A binder at this site has to cover exposed nonpolar side chains while satisfying the backbone groups and charges among them, on a surface made of helix, strand and loop. The target is a stage 0 sporulation protein A homolog from Eubacteriales, possibly a single domain of it, and the binder is a helical miniprotein of 72 residues.

Target sequence: MKIAICDDDESIRVQLRQFIQQYAVDNALDYTILEFSQSTLLLDTARQDPDIRIMFLDIYMSPLSGMDLAETIRAEGNGCAIIFVTISRDHYSRSYEVDAEHYLVKPVTYEQVEKALKRCERLLISAARCAFFFSNGHEIKVPLRNIRFVEVFRNQTIIHASADIVLRCPLENVMGQLSDSRFLRTHRSFILNMDFIASKDGNDILLITGEKIPLSRTREKIFDKEYGQYLTASMAGDE

Starting binder: SSIVLKNLKKAVKKLKKKAKTEKRRKVYQEAQDILDNTSDVKEALQKLIVVFSKNGYDRATSLLQLKEKYAN

Here is the predicted structure of the unmutated complex.
Amino acid sequence: MKIAICDDDESIRVQLRQFIQQYAVDNALDYTILEFSQSTLLLDTARQDPDIRIMFLDIYMSPLSGMDLAETIRAEGNGCAIIFVTISRDHYSRSYEVDAEHYLVKPVTYEQVEKALKRCERLLISAARCAFFFSNGHEIKVPLRNIRFVEVFRNQTIIHASADIVLRCPLENVMGQLSDSRFLRTHRSFILNMDFIASKDGNDILLITGEKIPLSRTREKIFDKEYGQYLTASMAGDE
Amino acid sequence: SSIVLKNLKKAVKKLKKKAKTEKRRKVYQEAQDILDNTSDVKEALQKLIVVFSKNGYDRATSLLQLKEKYAN
């Protein structure tokens, strides 16, 4: 998951980056922080990168204001969290119209940034949650959103994420690290991220990424129930 | 593929039936209309993202964005 900072003032970008990094350390979260001095570059990047989920935007920029940027990305169907960081309250009512999470008036404090990021808590927790695995003497941090499925092959457990991670631990130990409702054991040798389900075809589950994952007959009723509940819950609003 | 849209139709239909507020029912009705009237998978997902993101449905938006990324 990525957080973008867009402000033409380098000192503001450095300050926000430091506050976001402090928040990430204090909450055991892993973010990629992207910095932009021009709103048009952020807009172009956001169109190509759906992993930009939080934006800290200055309003007074040219040729495209931070408010114009926010209106444009909303019109294009991008629901990223927007936090305005600016010198004036003059645009507060417009920030509500673009569904901004917060509006911060400079100078900003860590406490204000922390509060703003806590308002994004649902996105931060779900999208930034990581599992930690030990492989080849090193700890590997894996964002849960990147894990498509886990399989057992021979005496190895393979985590299929951005890159494959090979472990020598039982599948049950991996399942314990994946304490998130998106993960379901579909077979004695497979764990599936339900976010990646495209369809069910007989005894196989087809992923949106093209993989076919076996579903054991004894798990068919449980799968149909759990996936139906998970998809309905995912499409539901808060409260 | 249309299989993605079929599963979404089932979920939205269930949520519309269970909606207790007019605000929630309007969201699911708009989603249902998109799903009933848009056959192109990517176009339907893009329209759904607008509806759910505009109404603060963060989990739904994230899921739809993931599926849109892999749509043809």
């Amino acid at each position: 998951m990525k957080i973008a900072i867009c402000d033409d003032d380098e000192s503001i970008r450095v300050q926000l980056r430091q506050f976001i990094q402090q928040y990430a350390v204090d909450n055991a979260l892993d973010y990629t922080i992207l910095e932009f001095s021009q709103s048009t570059l952020l807009l172009d990047t956001a169109r190509q990168d759906p992993d930009i989920r939080i934006m800290f935007l200055d309003i007074y920029m040219s040729p495209l204001s931070g408010m114009d940027l926010a209106e444009t990305i909303r019109a294009e169907g991008n629901g990223c969290a927007i936090i305005f960081v600016t010198i004036s309250r003059d645009h507060y009512s417009r920030s509500y119209e673009v569904d901004a999470e917060h509006y911060l008036v400079k100078p900003v404090t860590y406490e204000q940034v922390e509060k703003a990021l806590k308002r994004c808590e649902r996105l931060l927790i779900s999208a930034a949650r990581c599992a930690f695995f030990f492989s080849n003497g090193h700890e590997i941090k894996v964002p849960l959103r990147n894990i498509r499925f886990v399989e057992v092959f021979r005496n190895q457990t393979i985590i299929h994420a951005s890159a494959d991670i090979v472990l020598r631990c039982p599948l049950e130990n991996v399942m314990g690290q994946l304490s998130d409702s998106r993960f379901l054991r579909t077979h004695r040798s497979f764990i599936l991220n339900m976010d990646f389900i495209a369809s069910k075809d007989g005894n196989d589950i087809l992923l949106i990424t093209g993989e076919k994952i076996p579903l054991s007959r004894t798990r068919e009723k449980i799968f149909d129930k759990e996936y139906g509940q998970y998809l309905t819950a995912s499409m539901a609003g808060d409260e | 593929s249309s299989i993605v849209l079929k599963n979404l139709k089932k979920a939205v239909k269930k949520l519309k039936k269970k909606a207790k507020t007019e605000k929630r029912r309007k969201v699911y009705q708009e989603a249902q209309d998109i799903l009933d009237n848009t056959s192109d998978v990517k176009e339907a997902l893009q329209k759904l993202i607008v509806v759910f993101s505009k109404n603060g449905y963060d989990r739904a938006t994230s899921l739809l964005q993931l599926k849109e990324k892999y749509a043809n």

Every structure and outcome here reflects a computational prediction, with nothing measured at the bench. Each candidate is made from the best design so far and compared with it.

## Candidate 1: R24K+L64V

R24K+L64V is judged far worse than the starting design in predicted binding. Binder Arg24 rests against target Glu239, and lysine forms a salt bridge there. In helix 4, binder Leu64 lies against target Met235, whereas the shorter valine meets target Arg53. The binder shifts, and its Ala60 loses a backbone hydrogen bond to target Ser234. This candidate cannot separate the swaps, and neither is kept.

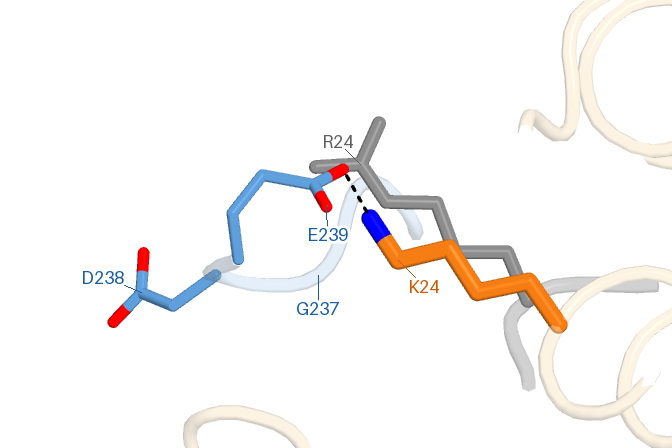
R24K beside target Gly237, Asp238 and Glu239, with the old side chain gray, the new one orange and target residues blue. Only one of the repeated predictions is pictured each time, with dashes for its possible hydrogen bonds; the text counts only contacts that most of the models share.

## Candidate 2: S62T

The takeaway for S62T is that predicted binding deteriorates sharply. Binder Ser62 hydrogen-bonds to target Arg53, while threonine sits against target Tyr230 and Ser234 in an altered pose. The backbone bond from binder Ala60 is lost again. The added methyl group may be hard to fit without moving helix 4, and serine stays.

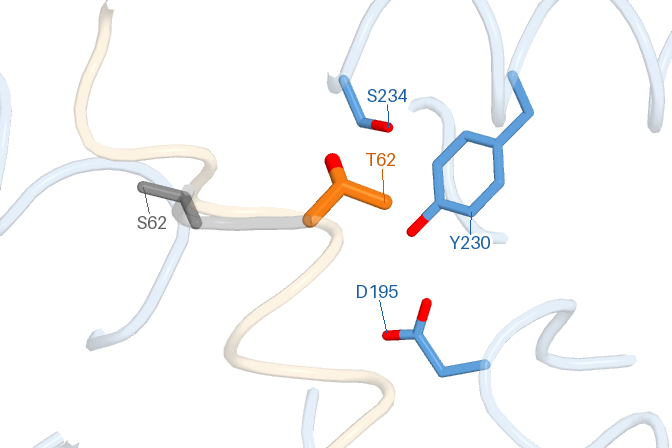
S62T with target Asp195, Tyr230 and Ser234, the old binder overlaid on the new pose.

## Candidate 3: L64I

With L64I, the binder is predicted to hold the target far less firmly. Binder residue 64 leaves target Met235 for Asp51, the pose moves, and binder Ala60 loses its hold on target Ser234 and Met235. Isoleucine matches leucine in size but branches next to the backbone, as valine does, so shape seems to matter here. Leucine stays.

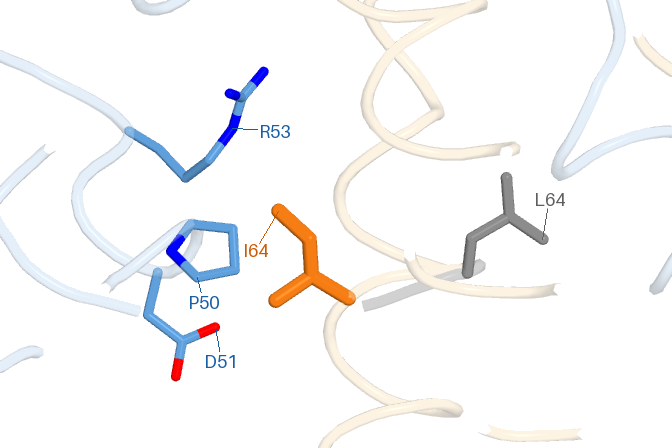
L64I with target Pro50, Asp51 and Arg53, the old binder overlaid on the new pose.

## Candidate 4: A60R

The A60R variant is modelled to engage the target much less strongly. Binder Ala60 nestles against target Met235, close enough to bond backbone to backbone with Ser234. Arginine instead hydrogen-bonds to the backbone of target Ala233 and Ala236 in a displaced pose, and brings its positive charge near target Arg122. Bulk and repulsion probably outweigh the new bonds, and the swap is dropped.

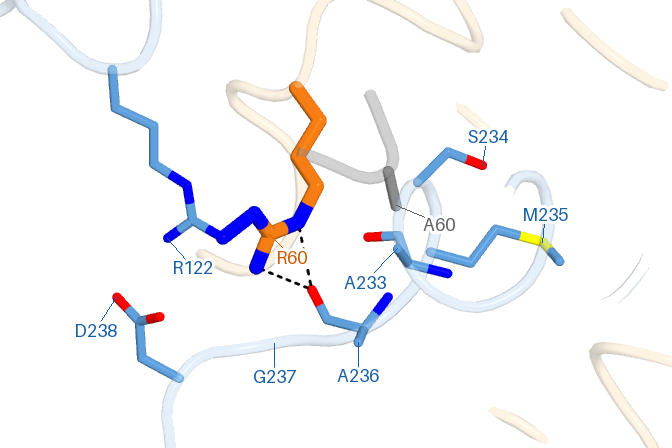
A60R with target Arg122 and Ala233 through Asp238, the old binder overlaid on the new pose.

## Candidate 5: L15F

The L15F variant loses much of its predicted affinity. In helix 1, binder Leu15 lies across target Thr232, Met235 and Ala236. The phenylalanine variant cannot be placed reliably on the target, so there are no trustworthy contacts to explain the loss. Leucine stays.

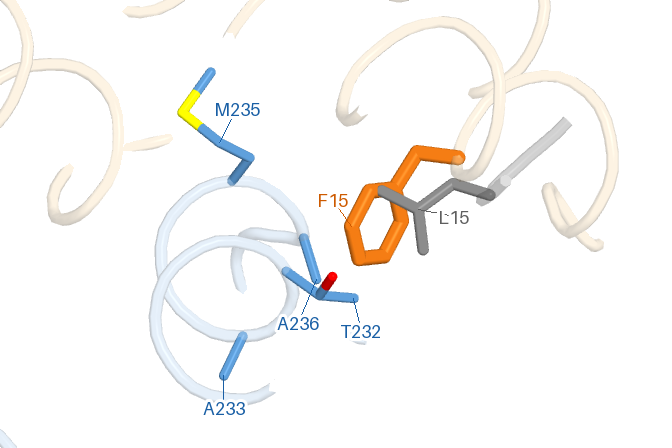
L15F with target Thr232, Ala233, Met235 and Ala236.

## Candidate 6: V50P

V50P is worth a look, because it improves predicted binding. Binder Val50, in helix 3, only grazes target Gly77, and proline makes no consistent contact, so the contacts do not explain the gain. Proline restricts the backbone and might adjust how the helix sits. The swap is carried forward.

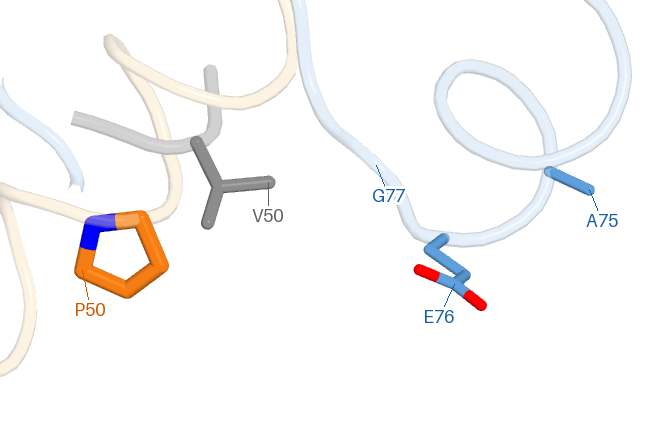
V50P with target Ala75, Glu76 and Gly77.

## Candidate 7: L8V+L64H

Against the best design so far, L8V+L64H is judged far worse in computed binding. Binder Leu8 now reaches target Leu231 and Met235, but valine reaches only Met235. Histidine at binder position 64 gives up Met235 without finding a stable partner, and the pose changes. Both swaps thin the nonpolar cover over this target helix, so either could be responsible. Neither is kept.

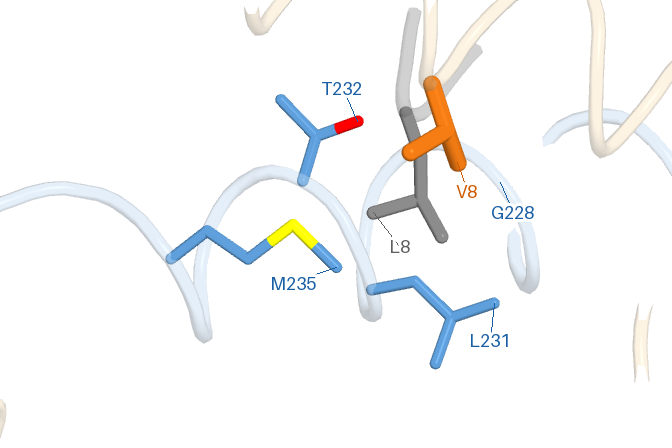
L8V with target Gly228, Leu231, Thr232 and Met235, the old binder overlaid on the new pose.

## Candidate 8: A60S+L66Y

For A60S+L66Y, the takeaway is a steep fall in predicted binding. Binder Ser60 hydrogen-bonds to the backbone of target Met235, replacing alanine's bond to Ser234. Binder Leu66 fits against target Asp195, Phe196 and Ile208, while tyrosine retains only Asp195. Each swap adds size and a hydroxyl where the fit may be tight, but their shares of the loss are unknown. Both are dropped.

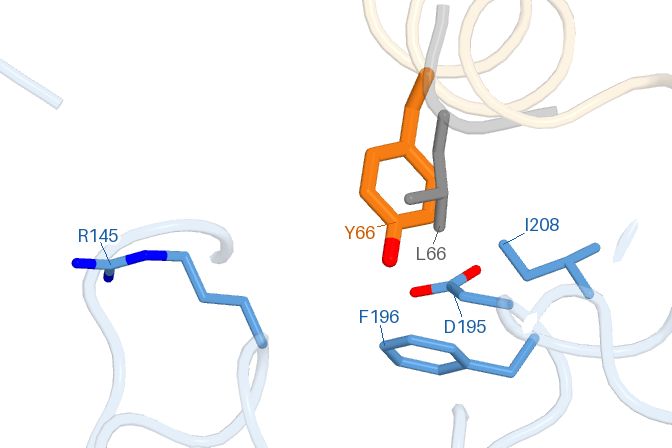
L66Y with target Arg145, Asp195, Phe196 and Ile208.

## Candidate 9: I3G

With I3G, the binder is expected to hold the target more firmly. Binder Ile3, early in helix 1, leans on target Ser199 and Lys200, whereas glycine only brushes Ala198 and Ser199. Binder Val4 gains a backbone-to-backbone hydrogen bond with target Ala198, and binder Lys67 gains contact with target Ile208. Removing the side chain plausibly lets the main chain approach the target strand. Gly3 is carried forward with Pro50.

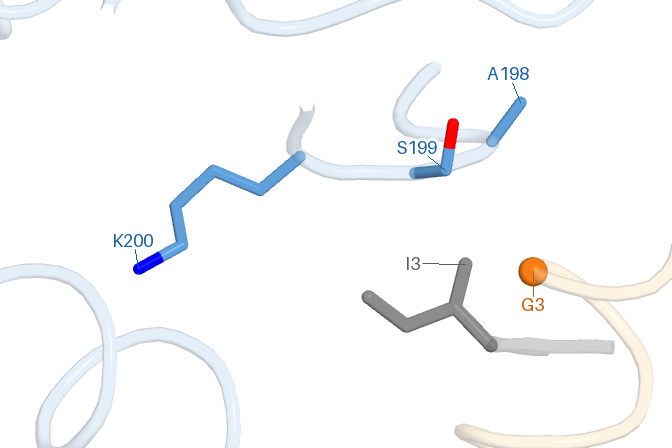
I3G with target Ala198, Ser199 and Lys200.

## Candidate 10: K14L+L66F

The K14L+L66F variant is predicted to engage the target far less strongly than the best design so far. Binder residue 14, in helix 1, hardly reaches target Thr232 in either form. Binder Phe66 keeps leucine's target partners, Asp195, Phe196 and Ile208, but binder Lys67 loses Ile208. The ring may crowd this patch, though the contacts explain little of so large a loss and neither swap is tested alone. Both are discarded.

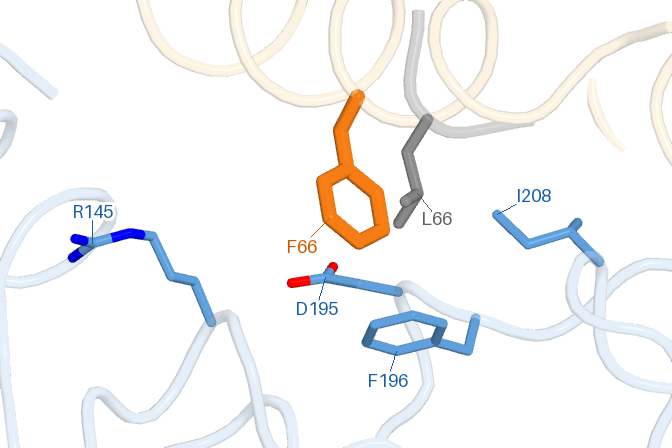
L66F with target Arg145, Asp195, Phe196 and Ile208.

## Candidate 11: L15F

L15F, now alongside Gly3 and Pro50, again loses a great deal of predicted affinity. The ring touches target Thr232 and Ala236 but misses Met235, which leucine reaches. New hydrogen bonds from binder Arg24 and Tyr28 to the backbone of target Ala236 do not make up the difference. A flat ring seems a poorer fit beside the methionine, and Leu15 remains.

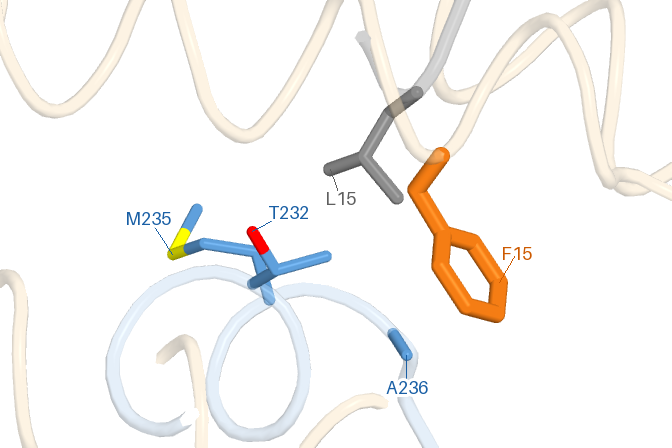
L15F with target Thr232, Met235 and Ala236.

## Candidate 12: L8Y

L8Y deserves a look, because it impairs predicted binding despite a wider reach. In the best design so far, binder Leu8 contacts target Met235, and tyrosine adds Leu231. The contacts give no clear cause, although burying a hydroxyl among nonpolar groups could be costly. Leucine is retained.

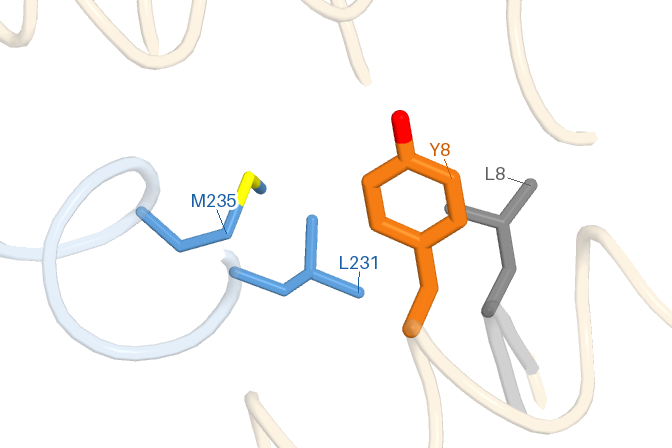
L8Y with target Leu231 and Met235.

## Candidate 13: A11V+K67Y

A11V+K67Y is judged better than the best design so far in predicted binding. In helix 1, binder Val11 keeps alanine's contacts with target Leu231 and Thr232 and extends to Met235. In helix 4, binder Tyr67 gives up lysine's hydrogen bonds to the backbone of target Asp195 and Ile197 but stays against Ile208. Binder Asn7 also trades contact with target Tyr227 for a bond to the Ala198 backbone. Either swap could improve nonpolar packing, and both are carried forward.

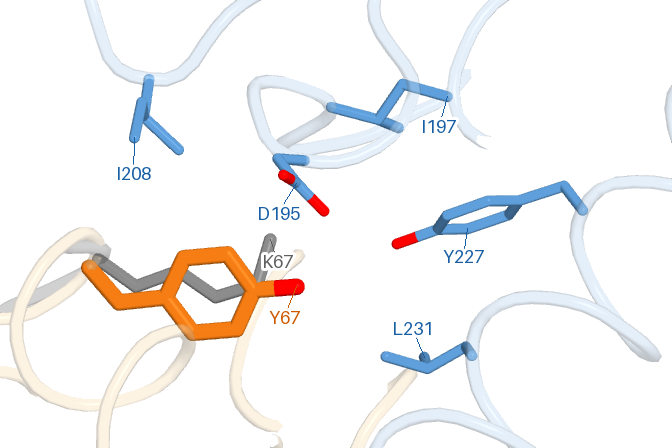
K67Y with target Asp195, Ile197, Ile208, Tyr227 and Leu231.

## Candidate 14: R24K

The takeaway for R24K alone is that predicted binding holds about steady. Binder Arg24, in helix 2, has a salt bridge to target Glu239 and a hydrogen bond to the Ala236 backbone, while lysine merely skims target Asp238. Those polar links appear dispensable, which points to L64V as the trouble in candidate 1, although the surrounding design differs. Arginine stays.

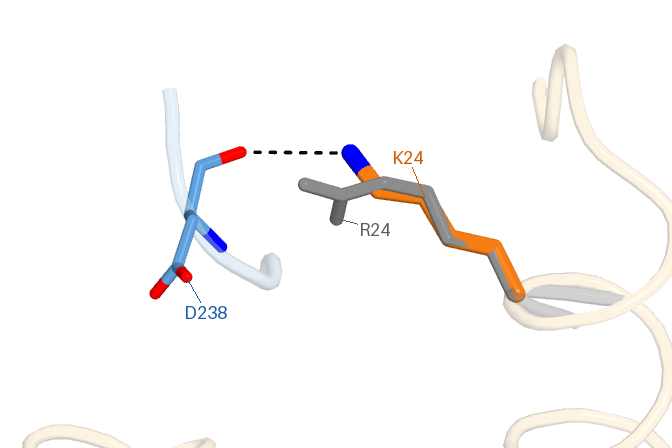
R24K with target Asp238, the old binder overlaid on the new pose.

## Candidate 15: V4I

With V4I, the binder is modelled to hold the target about as firmly as before. Binder Ile4 preserves valine's packing and backbone bond with target Ala198 and also reaches Ile208, but binder Asn7 loses its bond to target Ala198. The gain and loss may cancel, and valine stays.

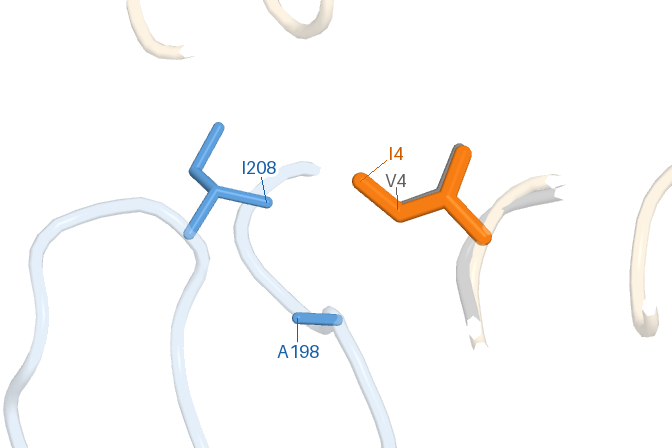
V4I with target Ala198 and Ile208, the old binder overlaid on the new pose.

## Candidate 16: Y57D

The Y57D variant is expected to engage the target about as strongly as the best design so far. Binder Tyr57, in the loop before helix 4, covers target Ala236 and Gly237, whereas aspartate scarcely meets Gly237. Binder Arg24 loses its salt bridge, but it and binder Tyr28 pick up contacts with target Gly237, perhaps compensating. The swap is not adopted.

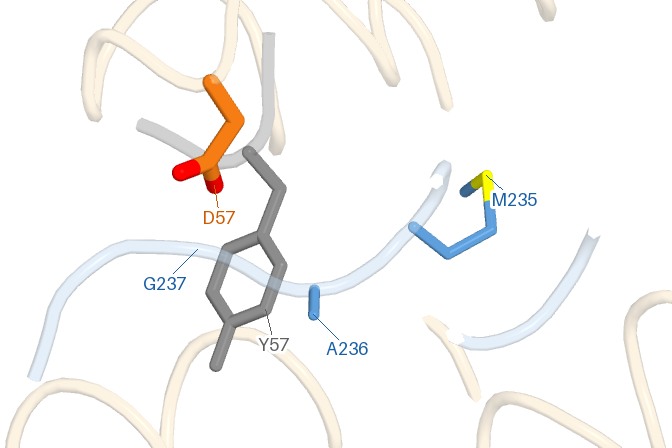
Y57D with target Met235, Ala236 and Gly237.

## Candidate 17: Y67K

The Y67K variant loses predicted affinity. Binder Lys67 recovers its hydrogen bonds to the backbone of target Asp195 and Ile197 but lacks tyrosine's contact with Ile208. Because binder Val11 is still present, this reversal isolates a benefit of Tyr67. Covering the isoleucine with a ring is probably worth more than bonds that must compete with water. Tyrosine stays.

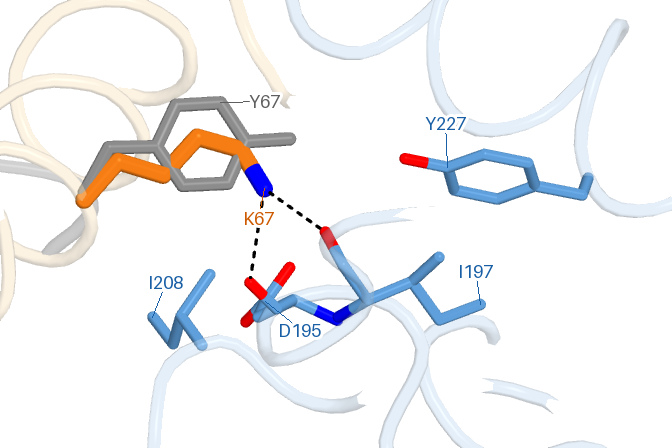
Y67K with target Asp195, Ile197, Ile208 and Tyr227, the old binder overlaid on the new pose.

## What this target wants from a binder

The best design overall is candidate 13, which carries I3G+A11V+V50P+K67Y. It is predicted to bind far better than the starting design, and its interface is modelled with confidence.

Final binder: SSGVLKNLKKVVKKLKKKAKTEKRRKVYQEAQDILDNTSDVKEALQKLIPVFSKNGYDRATSLLQLYEKYAN

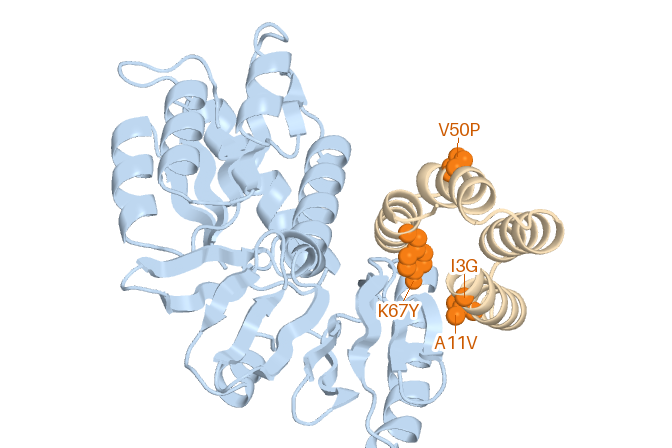
The final complex, with the target pale blue, the binder pale orange and the side chains that differ from the start as orange spheres.

The predictions favor a close nonpolar fit around target Met235, supplied by binder Leu8, Val11, Leu15, Phe52, Ala60 and Leu64. Leucine beats the alternatives tried at 8, 15 and 64, and small alanine suits position 60, where the backbone bonds to target Ser234. Val11 belongs to this cluster, though its own benefit is never isolated.

A second patch centers on target Ile208, covered by binder Leu66, Tyr67 and Tyr70, with tyrosine preferred over lysine at 67. Nearby, glycine at binder position 3 is favored, apparently because it lets Val4 bond to the target strand. Proline at binder position 50 also helps, for reasons the contacts do not show.

Binder positions 4, 24 and 57 tolerate the swaps tried singly. The predictions argue against branching next to the backbone at binder positions 62 and 64, arginine at 60, and aromatic rings at 8 and 15. Rings at 66 look unfavorable too, but that evidence comes only from paired swaps.